# Side-chain swaps in an antibody Fv against Campylobacter concisus FliW

The covered surface of FliW, a flagellar assembly factor from Campylobacter concisus, comprised a short hydrophobic helix, parts of neighboring strands and the surrounding loops. It offered the antibody Fv two phenylalanines among charged and polar side chains.

Target sequence: MIFSVKSPILGFEHIKTMELIELDKFFVKLASKDDETSFTMINPFALRSYEFDIPSYYEELMDIKESSQLRIYNIIVVALPLEKSTVNFVAPIVCNMDNMTLSQVVLDVTKYPQYGQAEMIENFIQK

Starting Fv: VH: QVQLVQSGAEVKKPGASVKVSCKAFGYTFTNFGMHWVRQAPGQGLEWVGWIKPDNGKTNYAQKFQGRVTMTRDTSISTAYMELSRLRSDDTAVYYCARDDSYFGFLLIWGQGTMVTVSS VL: DIQMTQSPSSVSASVGDRVTIACRASESILRLLNWYQQRPGKAPQLLIYAASNLDSGVPSRFSGSGSGTDFTLTINSLQPEDFATYYCQQYFTDPLTFGGGTKLEIK

Backbone model:
């Protein structure tokens, strides 16, 4: 699935087109069509309760409506073992499946103090 | 508006085959997985399998391996489920349902197709 | 395969009551559990996804909780339109599996 980037991933503002590649039910790869850059992302809803309001700036950029079909992923920094990988819960990737647009949405950390920038996967699985 | 419309009811004899269709409206057919779920009269829900409309890849519940074939025609946004060597215990309502594969929830369901298998 | 066990299989309750339905997975499914409502003669409708998230337009009297293997659906202040059968469904792994259903009868 190929998406147009409406608000860029921080530090990668040159990337305008990305391909979402499903790896399994938890992990996906987001690969740039403009260079060799790629990101590993996780489905946050498998790990925790995860809710936020999308700021209107992003809603306008992506033409998000009440009826829009959205997917939400979070970029991870891969580590070994995989459970020590860290998840960025403060900057979710939001995909609008109706028009194939995506943005990195930067959340207001004062509104969401429970979300960390680098939380390990192992904190949300077992025991 | 997003909708799945299924073919009409079927009456079959044991040993026959049935092919149920599911036509998608109001969304890009190839962007979402399509599941088939059946429900025998007075019974619960049973997953049959899924198809990925973009590449035709399928996965079937073990119970149906060798008897079910799922296909699609992307030019008319239609998914198909064919069940062969029908038995009386295949009598059920067969639903198609679109998934969001990342949540695995079945938000959009067809109206169901009753398949009756009797001698 | 992951077996999903619902209890009770049926419940009778009055309008205004609080009803709780349990769902247990045979192994951990993290939070990958959905709840569906099915009215007689109709296709199922999604109520709750990822254990606790209400689908758009679902009344706030519905709530879901749990993670791992044990999950609950709660209906606060039961309404006449809540007469239906309720199913849990896991999406941790294929095959997708449903609970056996809980039939809610209104007295």
């Amino acid at each position: 699935m190929i998406f147009s980037v409406k608000s860029p991933i921080l530090g990668f503002e040159h990337i305008k087109t990305m391909e979402l590649i499903e790896l399994d039910k938890f992990f996906v790869k987001l690969a740039s069509k403009d260079d060799e850059t790629s990101f590993t992302m996780i489905n946050p809803f498998a790990l925790r309760s995860y809710e936020f309001d999308i700021p209107s700036y992003y809603e306008e950029l992506m033409d998000i409506k009440e009826s829009s079909q959205l997917r939400i992923y979070n970029i991870i920094v891969v580590a070994l073992p995989l459970e020590k990988s860290t998840v960025n819960f403060v900057a979710p990737i939001v995909c609008n499946m109706d028009n194939m647009t995506l943005s990195q949405v930067v959340l207001d950390v004062t509104k969401y103090p429970q979300y960390g920038q680098a939380e390990m996967i192992e904190n949300f699985i077992q025991k | 508006q997003v909708q799945l419309v299924q073919s009409g009811a079927e009456v079959k004899k044991p040993g026959a085959s049935v092919k149920v269709s599911c036509k998608a409206f109001g969304y890009t057919f190839t962007n979402f997985g399509m599941h088939w779920v059946r429900q025998a009269p007075g019974q619960g829900l049973e997953w049959v399998g899924w198809i990925k409309p973009d590449n035709g890849k399928t996965n079937y519940a073990q119970k149906f391996q060798g008897r079910v074939t799922m296909t699609r025609d992307t030019s008319i946004s239609t998914a198909y489920m064919e069940l062969s060597r029908l038995r009386s215990d295949d009598t059920a309502v067969y639903y198609c349902a679109r998934d969001d594969s990342y949540f695995g929830f079945l938000l959009i369901w067809g109206q169901g197709t009753m398949v009756t298998v009797s001698s | 395969d992951i077996q999903m066990t619902q209890s009770p299989s049926s419940v009778s309750a009055s309008v205004g009551d609080r009803v709780t339905i349990a769902c247990r997975a045979s192994e951990s499914i993290l939070r990958l559990l959905n709840w569906y409502q099915q009215r007689p003669g109709k296709a199922p409708q999604l109520l709750i996804y990822a254990a606790s998230n209400l689908d758009s337009g679902v009344p706030s009297r519905f709530s879901g909780s749990g993670s791992g293997t044990d999950f609950t659906l709660t209906i606060n202040s039961l309404q006449p339109e809540d007469f239906a059968t309720y199913y849990c469904q896991q999406y941790f792994t294929d095959p997708l599996t449903f609970g056996g259903g809980t039939k809610l009868e209104i007295k």

All structures and effects here were computed, with each verdict resting on a predicted interface and none on an experiment. Binder residues carry H: (heavy chain) or L: (light chain), target residues have no prefix, and numbering is sequential along each chain.

At the start, CDR-H3 lay against the helix and strands, while CDR-L1 and CDR-L3 covered K25, F26, A46, R48 and S49. Each variant made one swap in the best design so far.

## 1. H:N31R

H:N31R in CDR-H1 was predicted to be severely damaging. The asparagine had only grazed M1, R71 and M100, yet with arginine the Fv could not be placed reliably. A long, positive side chain may have been hard to accommodate at this edge of the site. The starting design was retained.

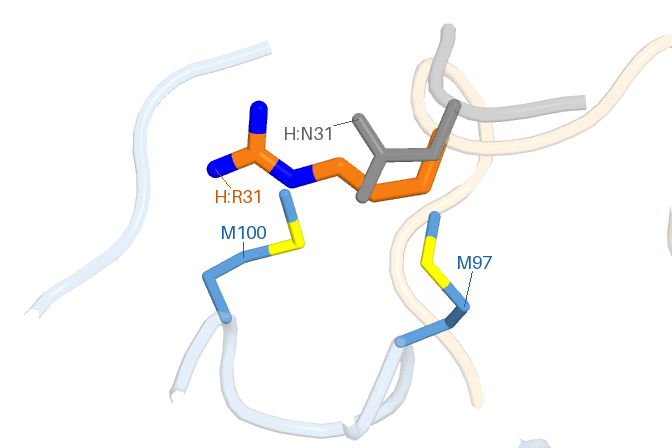
H:N31R is shown near M97 and M100, with the old side chain in gray, the new one in orange and target residues in blue. Dashes in these pictures mark polar contacts in a single prediction; some don't hold up in repeat predictions, and the text doesn't count them.

## 2. H:S101D

The CDR-H3 swap H:S101D was computed to be favorable, and this variant became the best design so far. Serine had hydrogen-bonded to E22, whereas aspartate put a negative charge beside that glutamate. Elsewhere, H:Y102 gained a hydrogen bond to N43 and L:D94 lost its salt bridge to K25. Nearby R71 may have offset the repulsion, but the contacts did not clearly explain the gain.

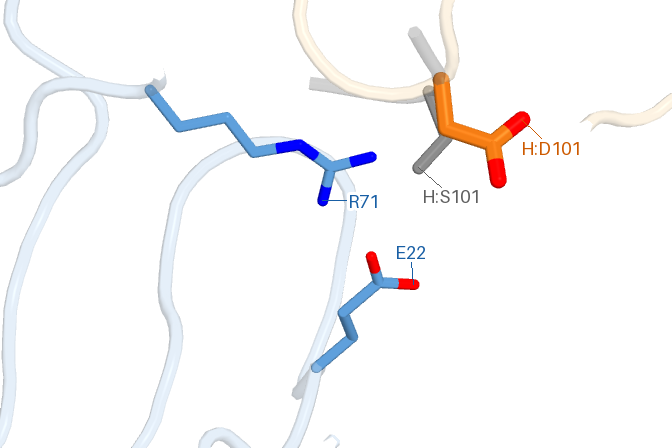
H:S101D is shown with target residues E22 and R71.

## 3. L:L32Y

In CDR-L1, L:L32Y was computed to be strongly unfavorable and was dropped. Leucine had nestled against F26 and A46, spanning a loop and the helix. Tyrosine left no dependable model of the complex, suggesting that this hydrophobic spot had little room for a larger ring with a polar tip.

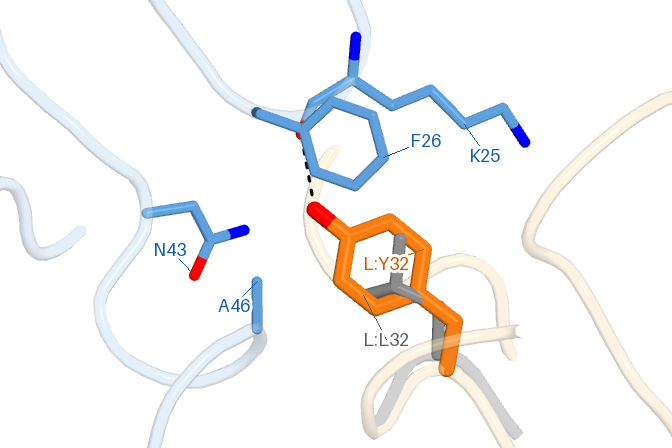
L:L32Y appears among target residues K25, F26, N43 and A46.

## 4. L:Y91P

L:Y91P in CDR-L3 was predicted to be tolerated, with essentially no change, and was not adopted. Tyrosine and proline both made only glancing contact with K25. Salt bridges appeared from H:K52 to E22, H:D99 to K25 and H:D101 to R71, while L:L32 and L:F92 lost their packing against F26. The new charge pairs and the lost hydrophobic contact may have cancelled out.

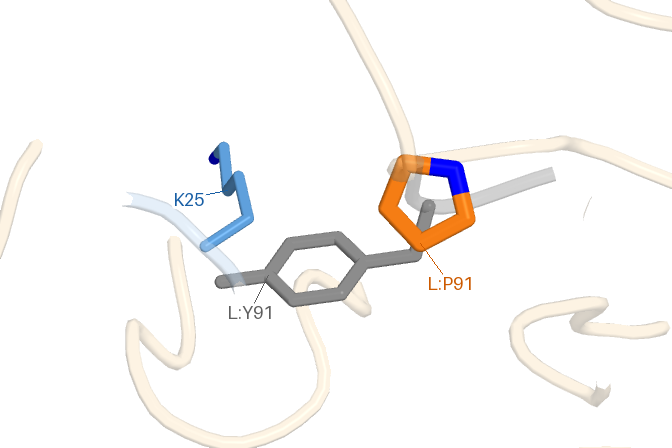
L:Y91P is drawn beside target residue K25.

## 5. L:F92W

Enlarging a CDR-L3 ring with L:F92W was computed to be unfavorable. Tryptophan rested on F26 as phenylalanine had, but L:L32 lost its own contact with that residue. The bulkier indole may have crowded their shared patch. A hydrogen bond from H:R98 to Q69 and packing between L:R31 and S49 did not make up the difference, so phenylalanine stayed.

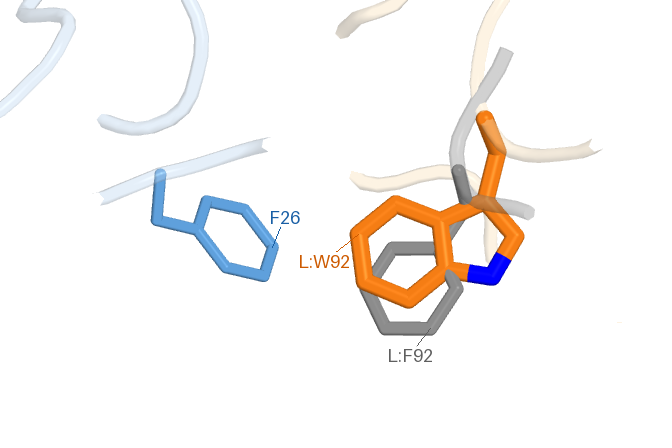
L:F92W is shown with target residue F26.

## 6. H:F32N

H:F32N, in CDR-H1, was predicted to be advantageous and was carried forward. Phenylalanine had just brushed Q69, and asparagine made no lasting contact with the target. However, H:D101 now formed a salt bridge with R71. Removing the ring may have let CDR-H3 settle differently, which would make the benefit indirect.

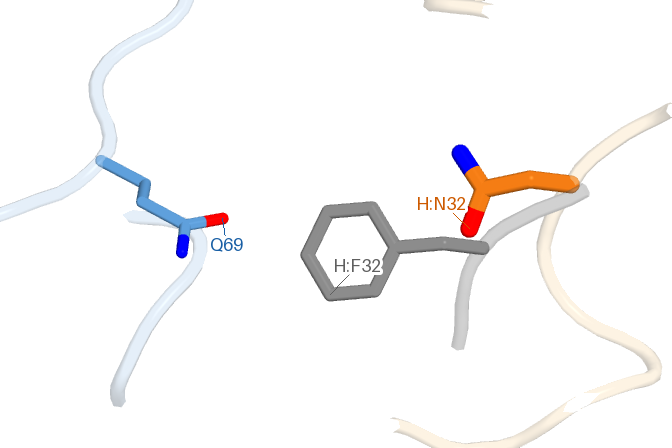
H:F32N appears next to target residue Q69.

## 7. H:F105A

Trimming a CDR-H3 side chain with H:F105A was predicted to be damaging, and the swap was discarded. Neither residue touched FliW consistently. Even so, the H:D101 bridge to R71, a hydrogen bond from H:Y102 to N43 and the H:F103 contact with F45 all disappeared. The light chain gained contacts with F45 and Q126, without rescuing the variant. The phenylalanine may have supported the loop's shape from within the antibody.

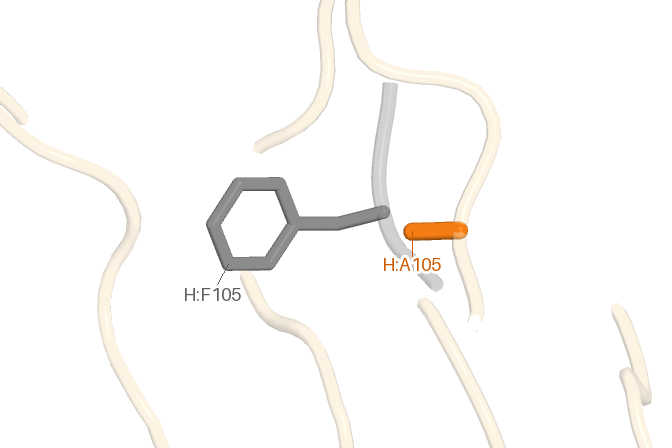
H:F105A is shown with no target residue close enough to draw.

## 8. L:L96R

The CDR-L3 swap L:L96R was computed to be slightly favorable, and it joined H:S101D and H:F32N in the best design so far. Arginine, like leucine before it, had no persistent contact with the target. Nearby, the backbone of L:F92 gained a hydrogen bond to K25, so a small adjustment of the loop could have accounted for the modest gain.

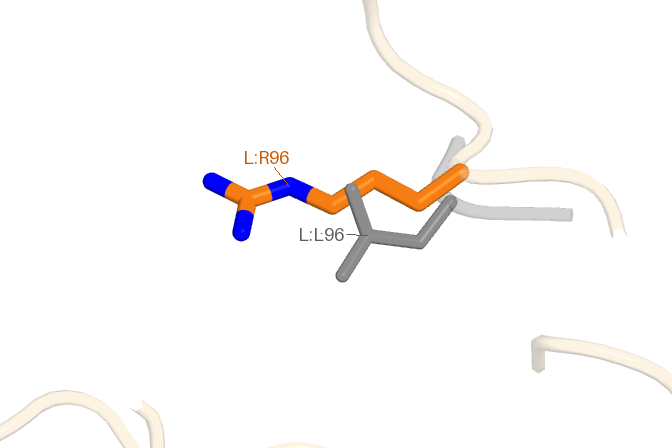
L:L96R is drawn without target residues, as none lay close enough.

## 9. L:N53I

In CDR-L2, L:N53I was predicted to be tolerated but brought no clear benefit. Isoleucine turned the asparagine's faint contact with F45 into hydrophobic packing. L:R31 traded packing against S49 for a hydrogen bond, L:L32 reached K25, and H:Y102 lost a hydrogen bond to N43. Gains and losses apparently balanced, and asparagine was kept.

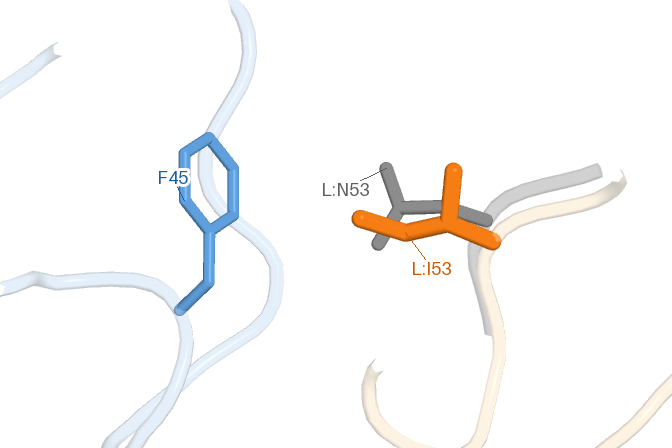
L:N53I is shown beside target residue F45.

## 10. H:N31R

Applied to the updated background, H:N31R was computed to be unfavorable and was again left out. Here asparagine had no stable target contact, and arginine merely skimmed Q69 and M97. Hydrogen bonds formed from L:S28 to Q126 and L:Y91 to K25, but H:Y102 lost one to N43, L:R31 lost its S49 packing, and L:R96 approached the similarly charged K25. In both backgrounds, arginine may have disturbed how the Fv sat without finding a useful partner.

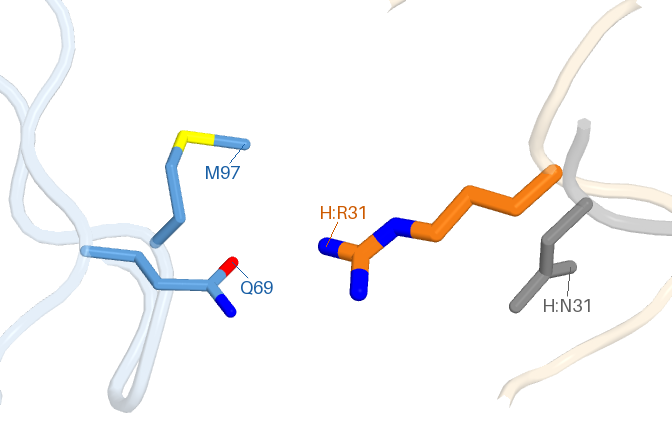
H:N31R appears with target residues Q69 and M97.

## 11. L:F92L

L:F92L was computed to be about neutral and was not carried forward. Leucine preserved the packing against F26, although the backbone hydrogen bond to K25 was lost. Among other shifts, L:R31 and L:S52 gained hydrogen bonds to S49, while CDR-H3 lost its R71 salt bridge and a hydrogen bond to N43. A smaller nonpolar side chain therefore seemed sufficient to cover F26.

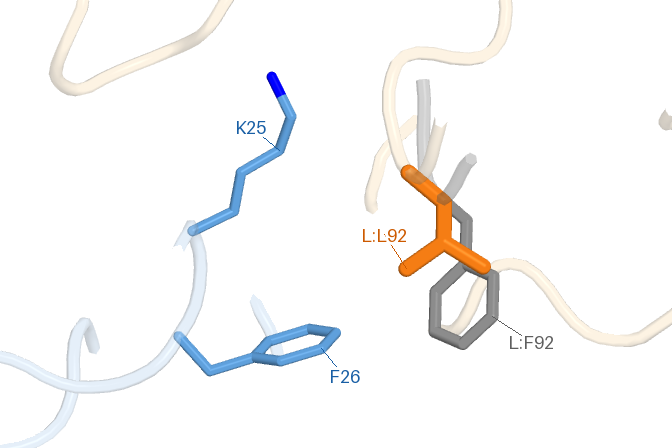
L:F92L is drawn with target residues K25 and F26.

## 12. H:L107D

A mildly damaging effect was predicted for H:L107D, near the end of CDR-H3, so leucine remained. Neither side chain engaged the target steadily. H:D101 escaped the like charge of E22 but lost its R71 bridge, H:Y102 lost a hydrogen bond to N43, and the L:Y91 backbone gained one to K25. Replacing a hydrophobic residue with a charge may have nudged the loop.

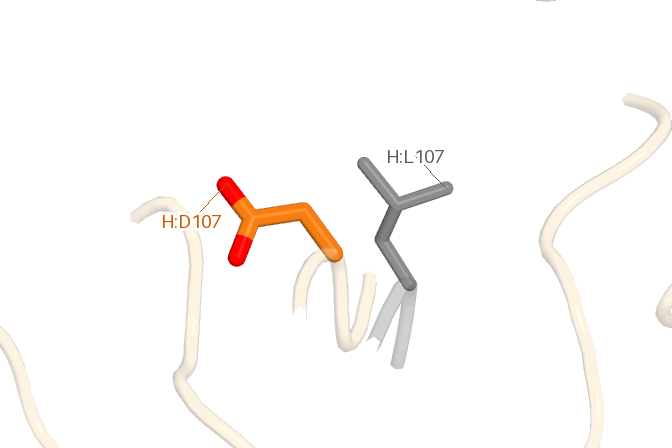
H:L107D is shown with no target residue in drawing range.

## 13. H:Y102D

The CDR-H3 swap H:Y102D was predicted to be highly damaging and was rejected. Tyrosine had lain against N43, F45, R71, I72 and Y73, with hydrogen bonds to N43 and the backbone of I72. With aspartate, no trustworthy arrangement of the complex emerged. A short carboxylate probably could neither fill the space between helix and strand nor reproduce the tyrosine's bond to I72.

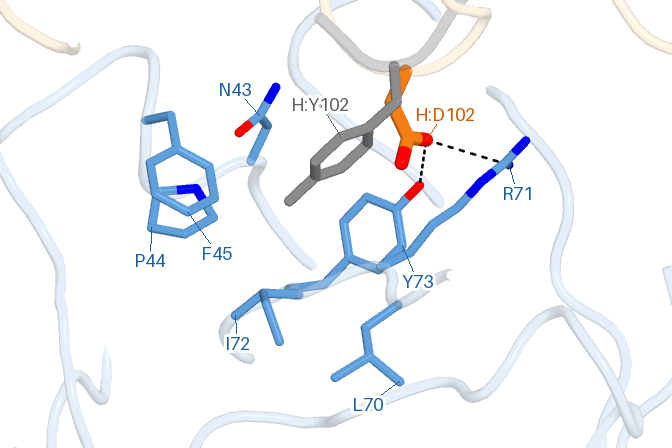
H:Y102D appears among target residues including N43, F45, R71, I72 and Y73.

## 14. H:F103I

At the adjacent position, H:F103I was computed to be unfavorable, and phenylalanine was retained. Both side chains contacted F45, which L:Y49 now also reached. However, H:D101 lost its contacts with E22 and R71, and H:Y102 gave up a hydrogen bond to N43. A flat ring may have seated the loop on F45 better than a beta-branched side chain could.

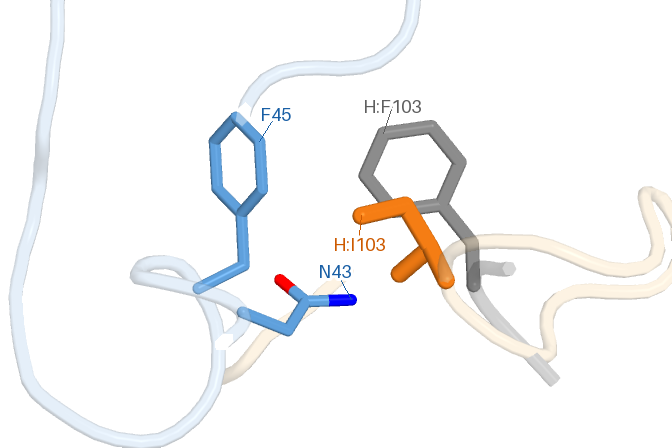
H:F103I is shown with target residues N43 and F45.

## 15. L:R31I

L:R31I in CDR-L1 was computed to be very unfavorable and was set aside. Arginine had stretched along A46, L47, R48 and S49, hydrogen-bonding to the R48 backbone while its own backbone bonded to that of A46. The isoleucine variant could not be positioned with confidence. It likely lacked both the reach and the side-chain hydrogen-bond donors suited to this end of the helix.

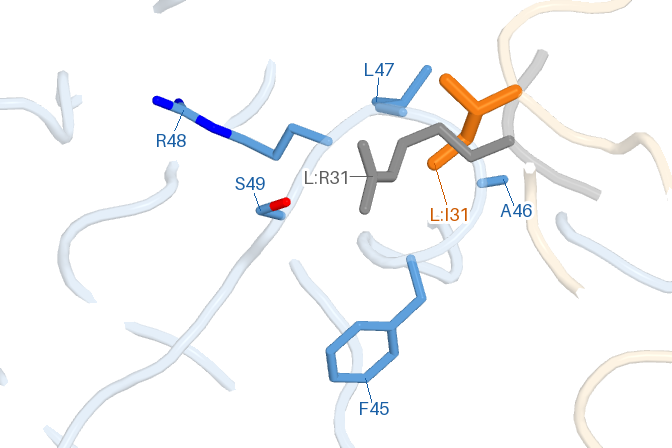
L:R31I is drawn alongside target residues F45 through S49.

## 16. L:L33V

The conservative CDR-L1 swap L:L33V was predicted to be damaging and was not kept. Neither leucine nor valine maintained contact with FliW. L:R31 lost its packing against S49, which gained a hydrogen bond from L:S52, and H:D101 lost its contacts with E22 and R71. This position usually faces the antibody core, so shortening it may have weakened the support beneath the loop.

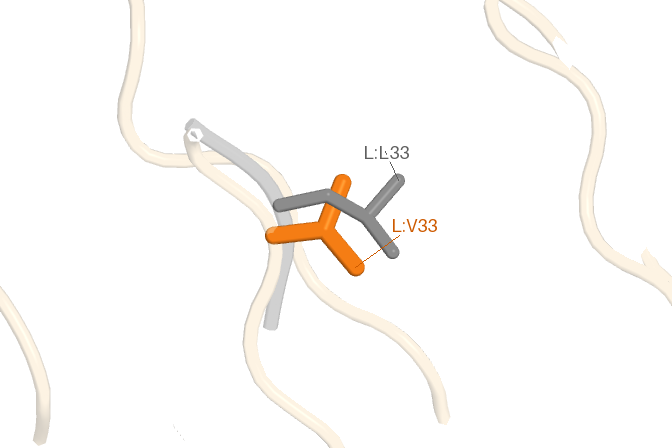
L:L33V appears with no target residue near enough to include.

## 17. L:F92Y

Adding a hydroxyl through L:F92Y was predicted to be severely damaging, leaving the best design so far unchanged. Phenylalanine had covered F26 and bonded to K25 through its backbone, whereas tyrosine gave no reliable placement. Since leucine had been tolerated and tryptophan unfavorable, the position seemed to prefer a fully nonpolar side chain no larger than phenylalanine.

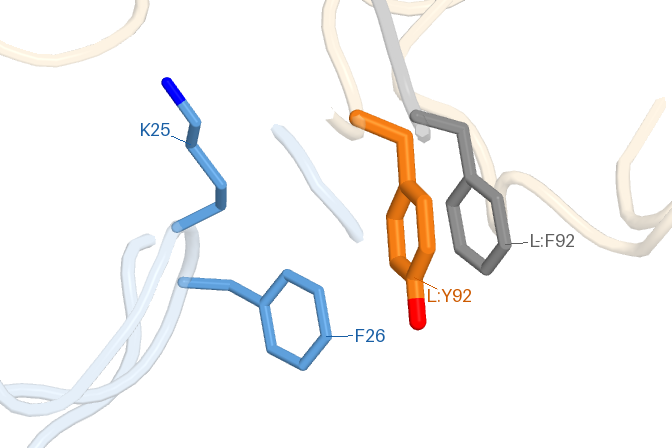
L:F92Y is shown beside target residues K25 and F26.

## The resulting design

The best design overall combined H:S101D, H:F32N and L:L96R. It was computed to be far more favorable than the start, with moderate confidence in the predicted interface.

Final Fv: VH: QVQLVQSGAEVKKPGASVKVSCKAFGYTFTNNGMHWVRQAPGQGLEWVGWIKPDNGKTNYAQKFQGRVTMTRDTSISTAYMELSRLRSDDTAVYYCARDDDYFGFLLIWGQGTMVTVSS VL: DIQMTQSPSSVSASVGDRVTIACRASESILRLLNWYQQRPGKAPQLLIYAASNLDSGVPSRFSGSGSGTDFTLTINSLQPEDFATYYCQQYFTDPRTFGGGTKLEIK

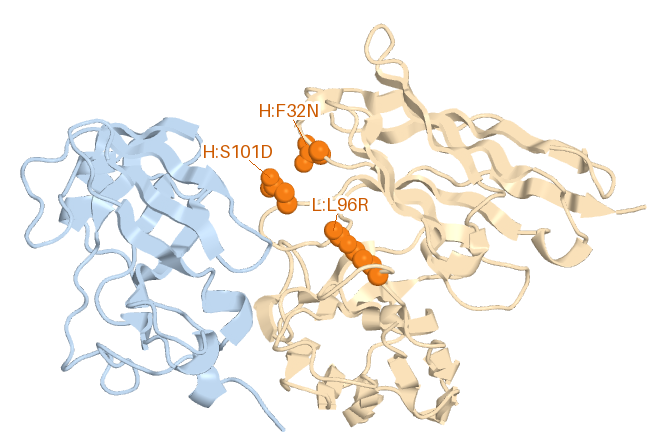
The whole final complex is shown with the target in pale blue, the binder in pale orange and the side chains that differ from the start as orange spheres.

## What FliW wanted from a binder

The predictions favored aromatic residues in CDR-H3: tyrosine at H:102 to pack and hydrogen-bond between N43 and I72, and phenylalanine at H:103 against F45. Aspartate was preferred to serine at H:101 despite the nearby E22. It ultimately paired with R71, although that salt bridge did not track every outcome.

On the light chain, they favored a long, hydrogen-bonding arginine at L:31 along A46 to S49. F26 was best covered by nonpolar side chains of moderate size, with leucine at L:32 and phenylalanine or leucine at L:92.

Away from direct contact, the models preferred asparagine at H:32 and, slightly, arginine at L:96, along with the original H:F105, L:L33 and, more weakly, H:L107. The main changes they argued against were arginine at H:31, larger or hydroxyl-bearing rings around F26, and shorter side chains in place of H:Y102 or L:R31.